Student: The target is the medium/long-chain acyl-CoA thioesterase YigI from bacteria.

Target sequence: MSPSHSSNTSITSNTGNADPASGAAIEFEPEFVTGLKKVFEEMVVFNKVLGLRITQINSAEVRGRIDMKPSLVGHFSFNRIHGGVISAGLDAMGGLAVMAAIGARHMDETPLQRLQRFAKLGTIDLRVDYLRPGIGEYFELRAEVMRLGSRVASTRMEFWGADGKLLSTGAGAYIVS

Starting minibinder: DVVELTDDGGRRRTRMRLDRFEYQFLLNLLRASKDDGEFPDVVVTVPSVDDDGDVIVDVEEPR

Computed backbone of the complex, before any changes:
């Protein structure tokens, strides 16, 4: 069952770096949130092909959604979402989670400066377990950073059906410098 | 690398040293955000290239 809503709380005087594992999620400026959506929904053109929409950004967790459409079908007989779409969606969400976690560590920087860090982000490993068939009108994605190191970040991701069932899980590693 | 050049209370001007990939990302981001009122009003100078081949630009944005 999907976890309940996490409250996004911004500490009123937070001008320094925050550890994503420190508990409270950091609320970002609208400019940073809009920039991340621009990058991940539009500038990464393949994510636009997937129809990925980002529905939540904070330092603890990011969420997204993909609506089912014919171009995403992998198995003709079952109207089943392609496993490659699941993998690409989870990879995108893992990268987004890393950008949010990096952003939380650099709240002394402007939104543009934090967004510029995307230029050095790259996937170096992705593992996906496909647990159940991806059938339904839409899917929800979730990602969080497990560890943010100086050069590499590790992530965990989930792919959920509209019926609330966990369809796939993922683990990722990203170069961040 | 980023060096703050001025901070006059309204707009912040900084100098960025970017490799060619980082510069291309900056340009693409600004192009994608051009008429988006939610995105900061950013002005970028004509670039120069230093001895190492890095692109040097000044960026002006709201505080």

Tutor: Every structure here is computed, as is every verdict on whether a change helps binding, hurts it or leaves it alone; nothing is measured.

Student: The starting design is our reference. Its helix residue E22 lies against target A119 and K120 and has a backbone hydrogen bond to Q116. What does E22D do?

Tutor: It ranks worse. D22 keeps the Q116 bond and the A119 contact, and forms a salt bridge with K120. The shorter side chain may give up useful packing against the lysine, so a new charge pair is no guarantee of a gain.

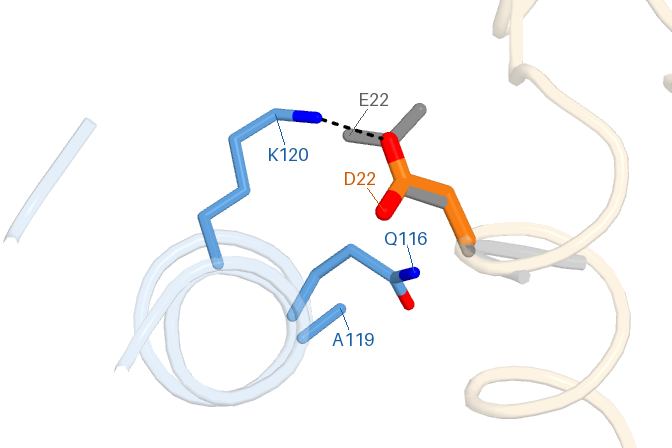
E22D near target Q116, A119 and K120, with the old side chain gray, the new one orange and target residues blue. Here and below, any dashes link polar atoms that lie close in one sampled model; some don't hold up in repeat predictions, and the text doesn't count them.

Student: What about L18F with A32V? Binder L18, on the second strand, grazes target Q116, and A32, in the helix, rests against target K38 and M43.

Tutor: That design ranks far worse, and no reliable placement on the target emerges. Both replacements add bulk, and valine suits a helix less well than alanine, but either could be responsible.

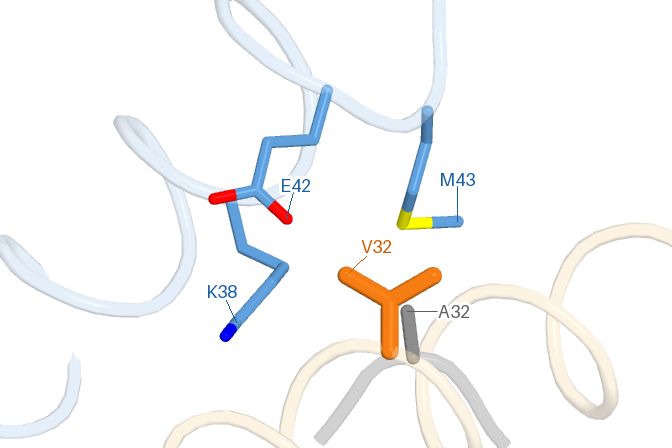
A32V overlaid on the reference pose, beside target K38, E42 and M43.

Student: Strand residue M16 just brushes target L112 and Q113, while helix residue L26 sits on L112. How do M16L and L26V fare together?

Tutor: Far worse than the reference, with the binding mode left uncertain. A shorter, branched valine might fail to reach L112, though its effect cannot be separated from that of M16L.

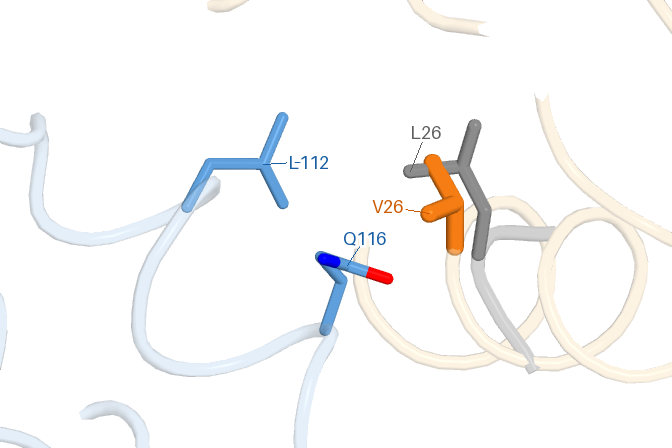
L26V with target L112 and Q116.

Student: Next come T14L and F25Q. On the strand, T14 only skims target Q113. In the helix, F25 nestles among target V39, M43, L115, Q116, F118 and A119.

Tutor: The pair ranks far worse, and the complex cannot be modelled with confidence. Taking an aromatic ring out of a largely hydrophobic patch is a plausible cause, but T14L may contribute.

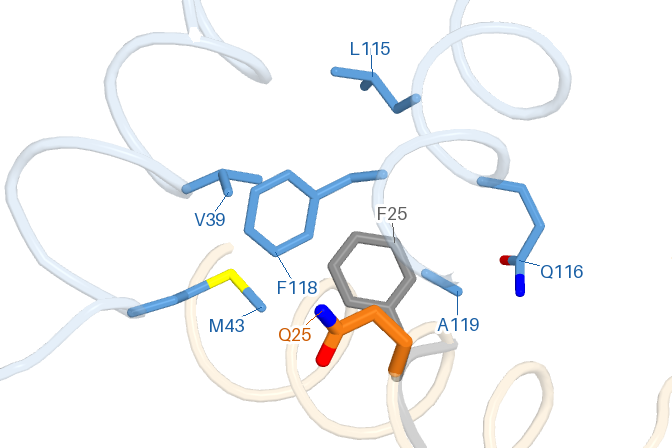
F25Q overlaid on the reference pose, among target V39, M43, L115, Q116, F118 and A119.

Student: One helical turn along, L29 contacts target M43 and L115. What happens with L29M?

Tutor: The design ranks worse. M29 still meets M43 but loses L115, and the salt bridge from binder D19 to target K120 disappears. Leucine's branched shape probably fills this space better than a slender, flexible methionine.

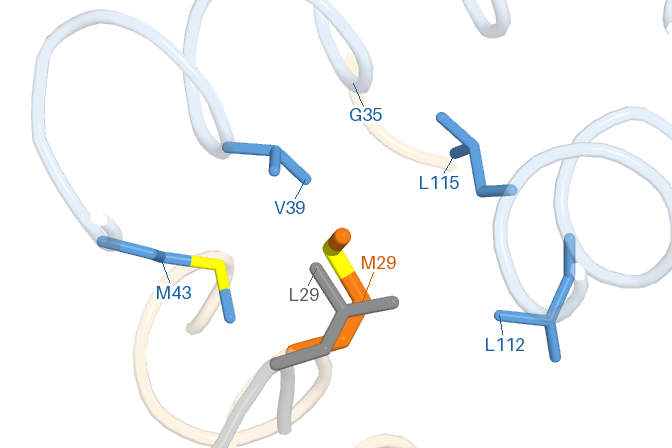
L29M among target G35, V39, M43, L112 and L115.

Student: And R12Q with L26Q? Strand residue R12 leans on target T110, and L26 covers target L112.

Tutor: This ranks far worse, with no trustworthy pose to inspect. A polar amide would be a poor partner for L112. Both designs that replace L26 fare badly, which suggests the leucine matters, although each carries a second replacement.

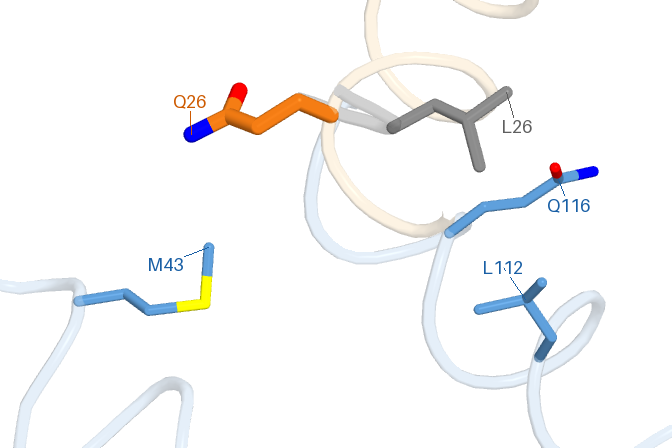
L26Q near target M43, L112 and Q116.

Student: Two helix residues have only glancing contacts, N28 with target M43 and S33 with target K38. What comes of N28E plus S33L?

Tutor: The design ranks far better and becomes the reference. E28 still only brushes M43, whereas L33 settles against K38. Binder L29 and L30 gain contact with target L112, and L26 with Q116, while F25 loses V39 and L115, and the bridge from D19 to K120 goes. Leucine can cover the hydrocarbon part of a lysine, and both new residues favor a helix more than the old ones. Either effect could help, so the credit belongs to the pair.

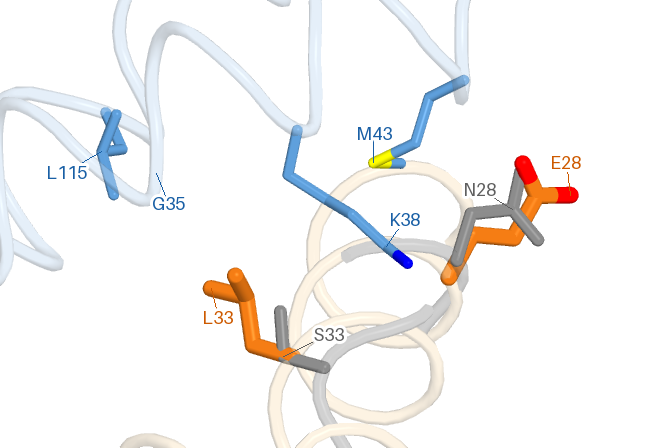
S33L and N28E with target G35, K38, M43 and L115.

Student: In this reference, L18 grazes target Q116, and helix residue D36 has a salt bridge to target K38. How does L18I with D36E compare?

Tutor: It ranks worse. I18 remains a marginal contact. E36 keeps the bridge and lies along K38, but also comes close to target E42. Repulsion between those negative charges may be the cost of the longer side chain, though L18I could share the blame.

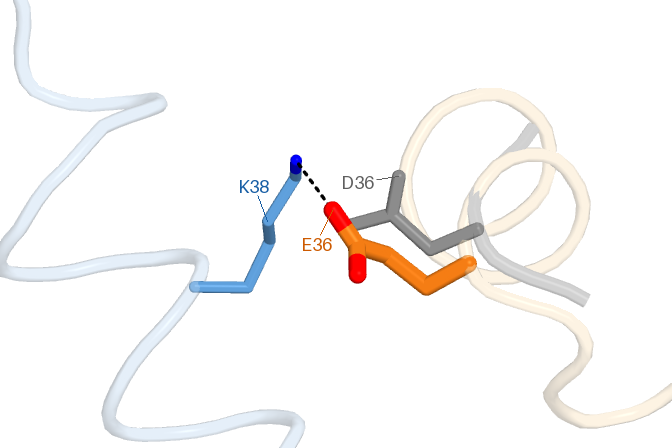
D36E beside target K38.

Student: On the first strand, V2 is just within reach of target Q113. What does V2I give?

Tutor: It ranks about the same, so the reference stands. I2 makes fuller contact with Q113, but a little extra hydrocarbon against a polar residue apparently adds little.

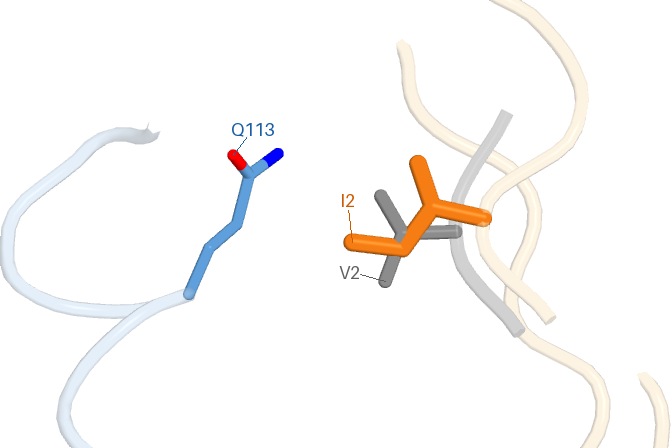
V2I beside target Q113.

Student: What about M16Q, where the methionine now only skims target Q113?

Tutor: This one ranks better and is the new reference. Q16 forms a hydrogen bond with target Q116. Other hydrogen bonds are lost: binder R12 to the backbone of target D108, T14 to Q113, and the E22 backbone to Q116. Glutamine is about as long as methionine but can both donate and accept hydrogen bonds, which probably suits these neighboring target glutamines better than a nonpolar side chain does.

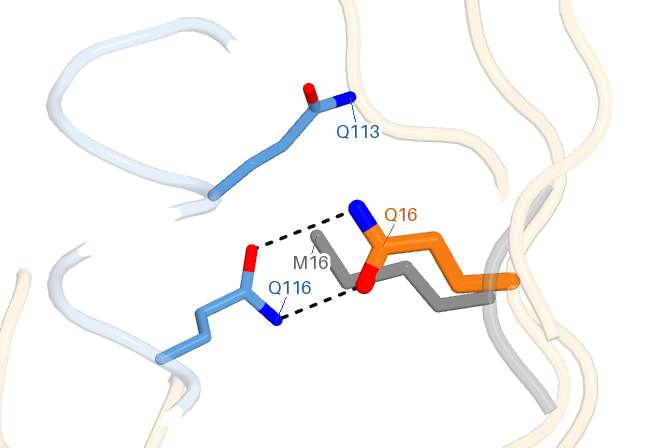
M16Q with target Q113 and Q116.

Student: Near the start of the helix, F21 rests on target A119. What is the effect of F21Y?

Tutor: The ranking is essentially unchanged, and we keep the reference. Y21 has no consistent contact with the target, which suggests that the ring's contact with A119 is a minor one.

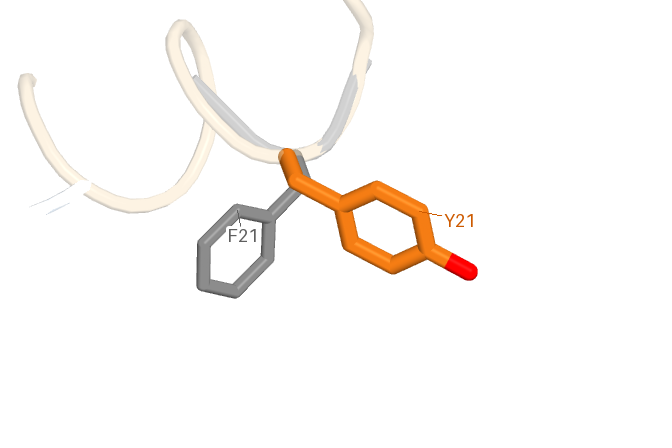
F21Y, with the old binder overlaid on the new pose and no target residue near enough to draw.

Student: Strand residue T14 lightly touches target Q113. How does T14S do?

Tutor: It comes out about level and is not carried forward. S14 touches Q113 just as lightly, while binder E4 gains a hydrogen bond to Q113 and L29 a contact with target L112. The threonine's methyl group seems dispensable.

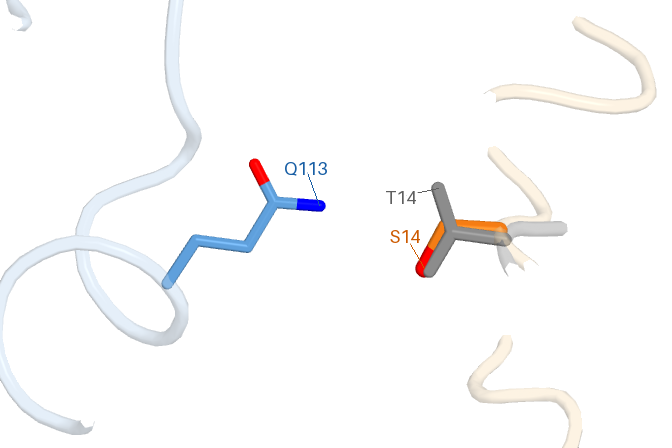
T14S beside target Q113.

Student: V2 still grazes target Q113. What does V2I do now that Q16 is present?

Tutor: Again the design ranks about the same. This time I2 hardly reaches Q113. Binder F39 picks up target P111, and E22 loses its salt bridge to K120. Neither background gives a reason to prefer isoleucine, so valine stays.

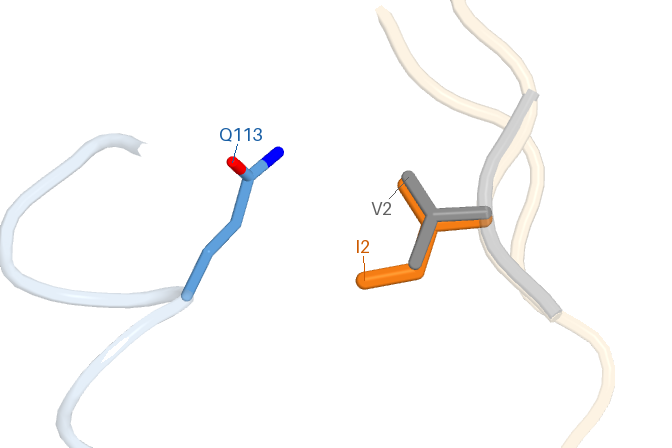
V2I near target Q113, with the old binder overlaid on the new pose.

Student: L5 is in a loop and makes no lasting contact with the target. What about L5E?

Tutor: There is no real difference in rank, and the reference holds. E5 stays clear of the target too, which may explain the tolerance. Target K120 trades one salt bridge partner, binder E22, for another, D1.

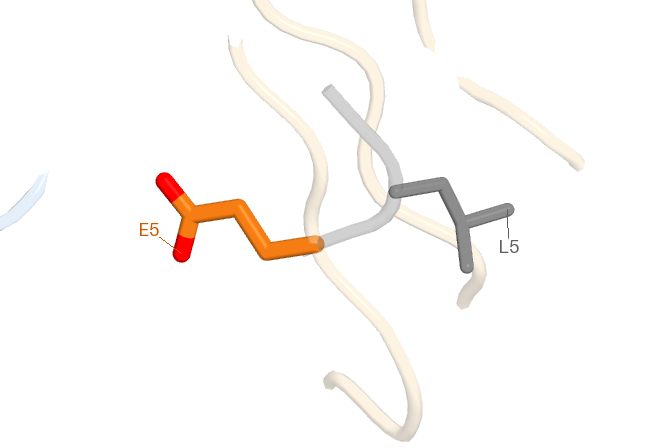
L5E, with the old binder overlaid on the new pose and no target residue near enough to draw.

Student: Back in the helix, A32 sits against target K38 and M43. What follows from A32E?

Tutor: It ranks on a par with the reference, so alanine remains. E32 keeps both contacts and adds a salt bridge to K38, while binder E28 gains contact with M43 and F39 with P111. Perhaps the bridge adds little because D36 already pairs with that lysine. There is evidently room here, so bulk at position 32 is an unconvincing explanation for the earlier L18F and A32V result.

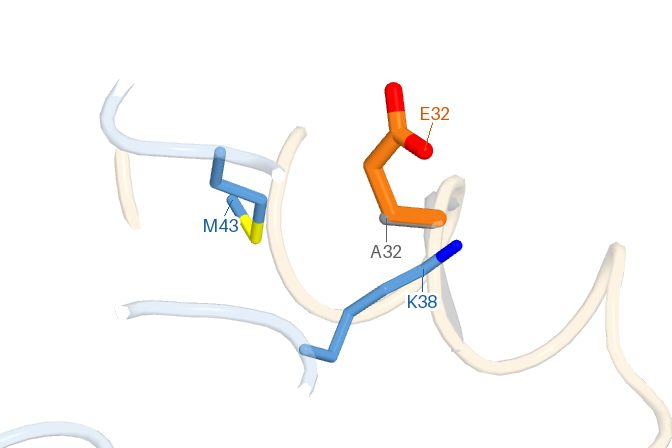
A32E near target K38 and M43, with the old binder overlaid on the new pose.

Student: In the loop after the helix, binder F39 lies against target E31 and L112. How does F39Q turn out?

Tutor: It ranks worse. Q39 finds no stable partner on the target. Binder L33 loses target K38 and binder E38 loses target T34, although L29 gains L112. The ring probably anchors this end of the interface, helping to hold its neighbors in place.

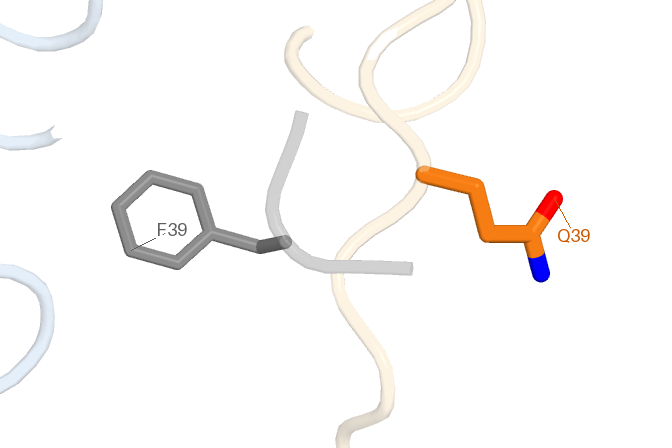
F39Q, with the old binder overlaid on the new pose and no target residue near enough to draw.

Student: F25 now contacts target Q116, F118 and A119. What does F25Q do by itself?

Tutor: The design ranks far worse, and the binder shifts on the target. Q25 lies against F118 and A119 and hydrogen-bonds to their backbones. Binder T14 gains a hydrogen bond to Q113, and R17 and L18 reach K120. However, F21 loses A119, L26 loses L112 and L29 loses L115. The new polar contacts apparently cannot make up for that hydrophobic packing. This replacement may also have been enough to explain the earlier result with T14L.

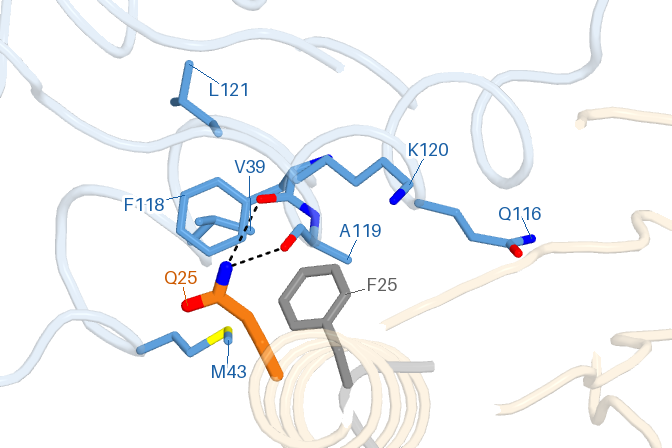
F25Q among target V39, M43, Q116, F118, A119, K120 and L121.

Student: What about L29D with D36Q? Binder L29 sits on target M43 and L115, and D36 pairs with target K38.

Tutor: Together they rank far worse, and the prediction offers no dependable arrangement of the two chains. Aspartate would put a charge against hydrophobic residues, at a position where even methionine falls short. Glutamine also removes the charge that paired with K38, so either or both may matter.

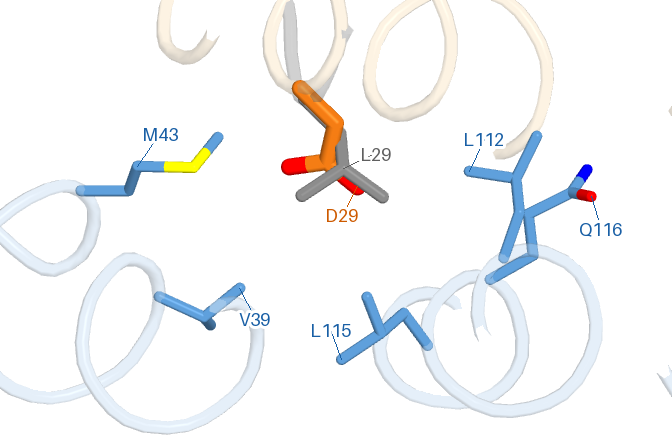
L29D overlaid on the reference pose, near target V39, M43, L112, L115 and Q116.

Student: Which design is best overall?

Tutor: The one carrying N28E, S33L and M16Q. It ranks far better than the start, and its interface is predicted with confidence.

Final sequence: DVVELTDDGGRRRTRQRLDRFEYQFLLELLRALKDDGEFPDVVVTVPSVDDDGDVIVDVEEPR

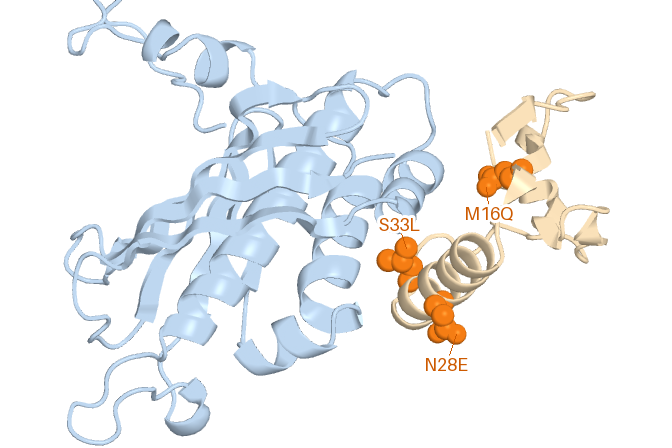
The final complex, with the target pale blue, the binder pale orange and side chains that differ from the start as orange spheres.

Student: So what does this target want from a binder?

Tutor: The predictions favor a hydrophobic helix face laid across target M43, L112, L115, F118 and A119. On the binder, that means phenylalanine at 25, leucine at 29 and a ring at loop position 39, with L26 and L30 covering target L112. The evidence is clearest for F25, L29 and F39, each of which is replaced alone at a cost.

Around that core, they favor glutamine at 16 to bond with target Q116, and glutamate over aspartate at 22 beside target K120. Target K38 is met by binder L33 and D36, with L33 supported only in combination with E28. Binder R12 and E61 contact target T110, though their individual worth is untested. Positions 2, 5, 14, 21 and 32 tolerate the single replacements made there without gaining from them.

The predictions argue against polar side chains in the hydrophobic core and, more tentatively, against a longer acid at 36 that approaches target E42. An extra salt bridge or hydrogen bond is not expected to improve binding reliably, least of all when it costs hydrophobic packing.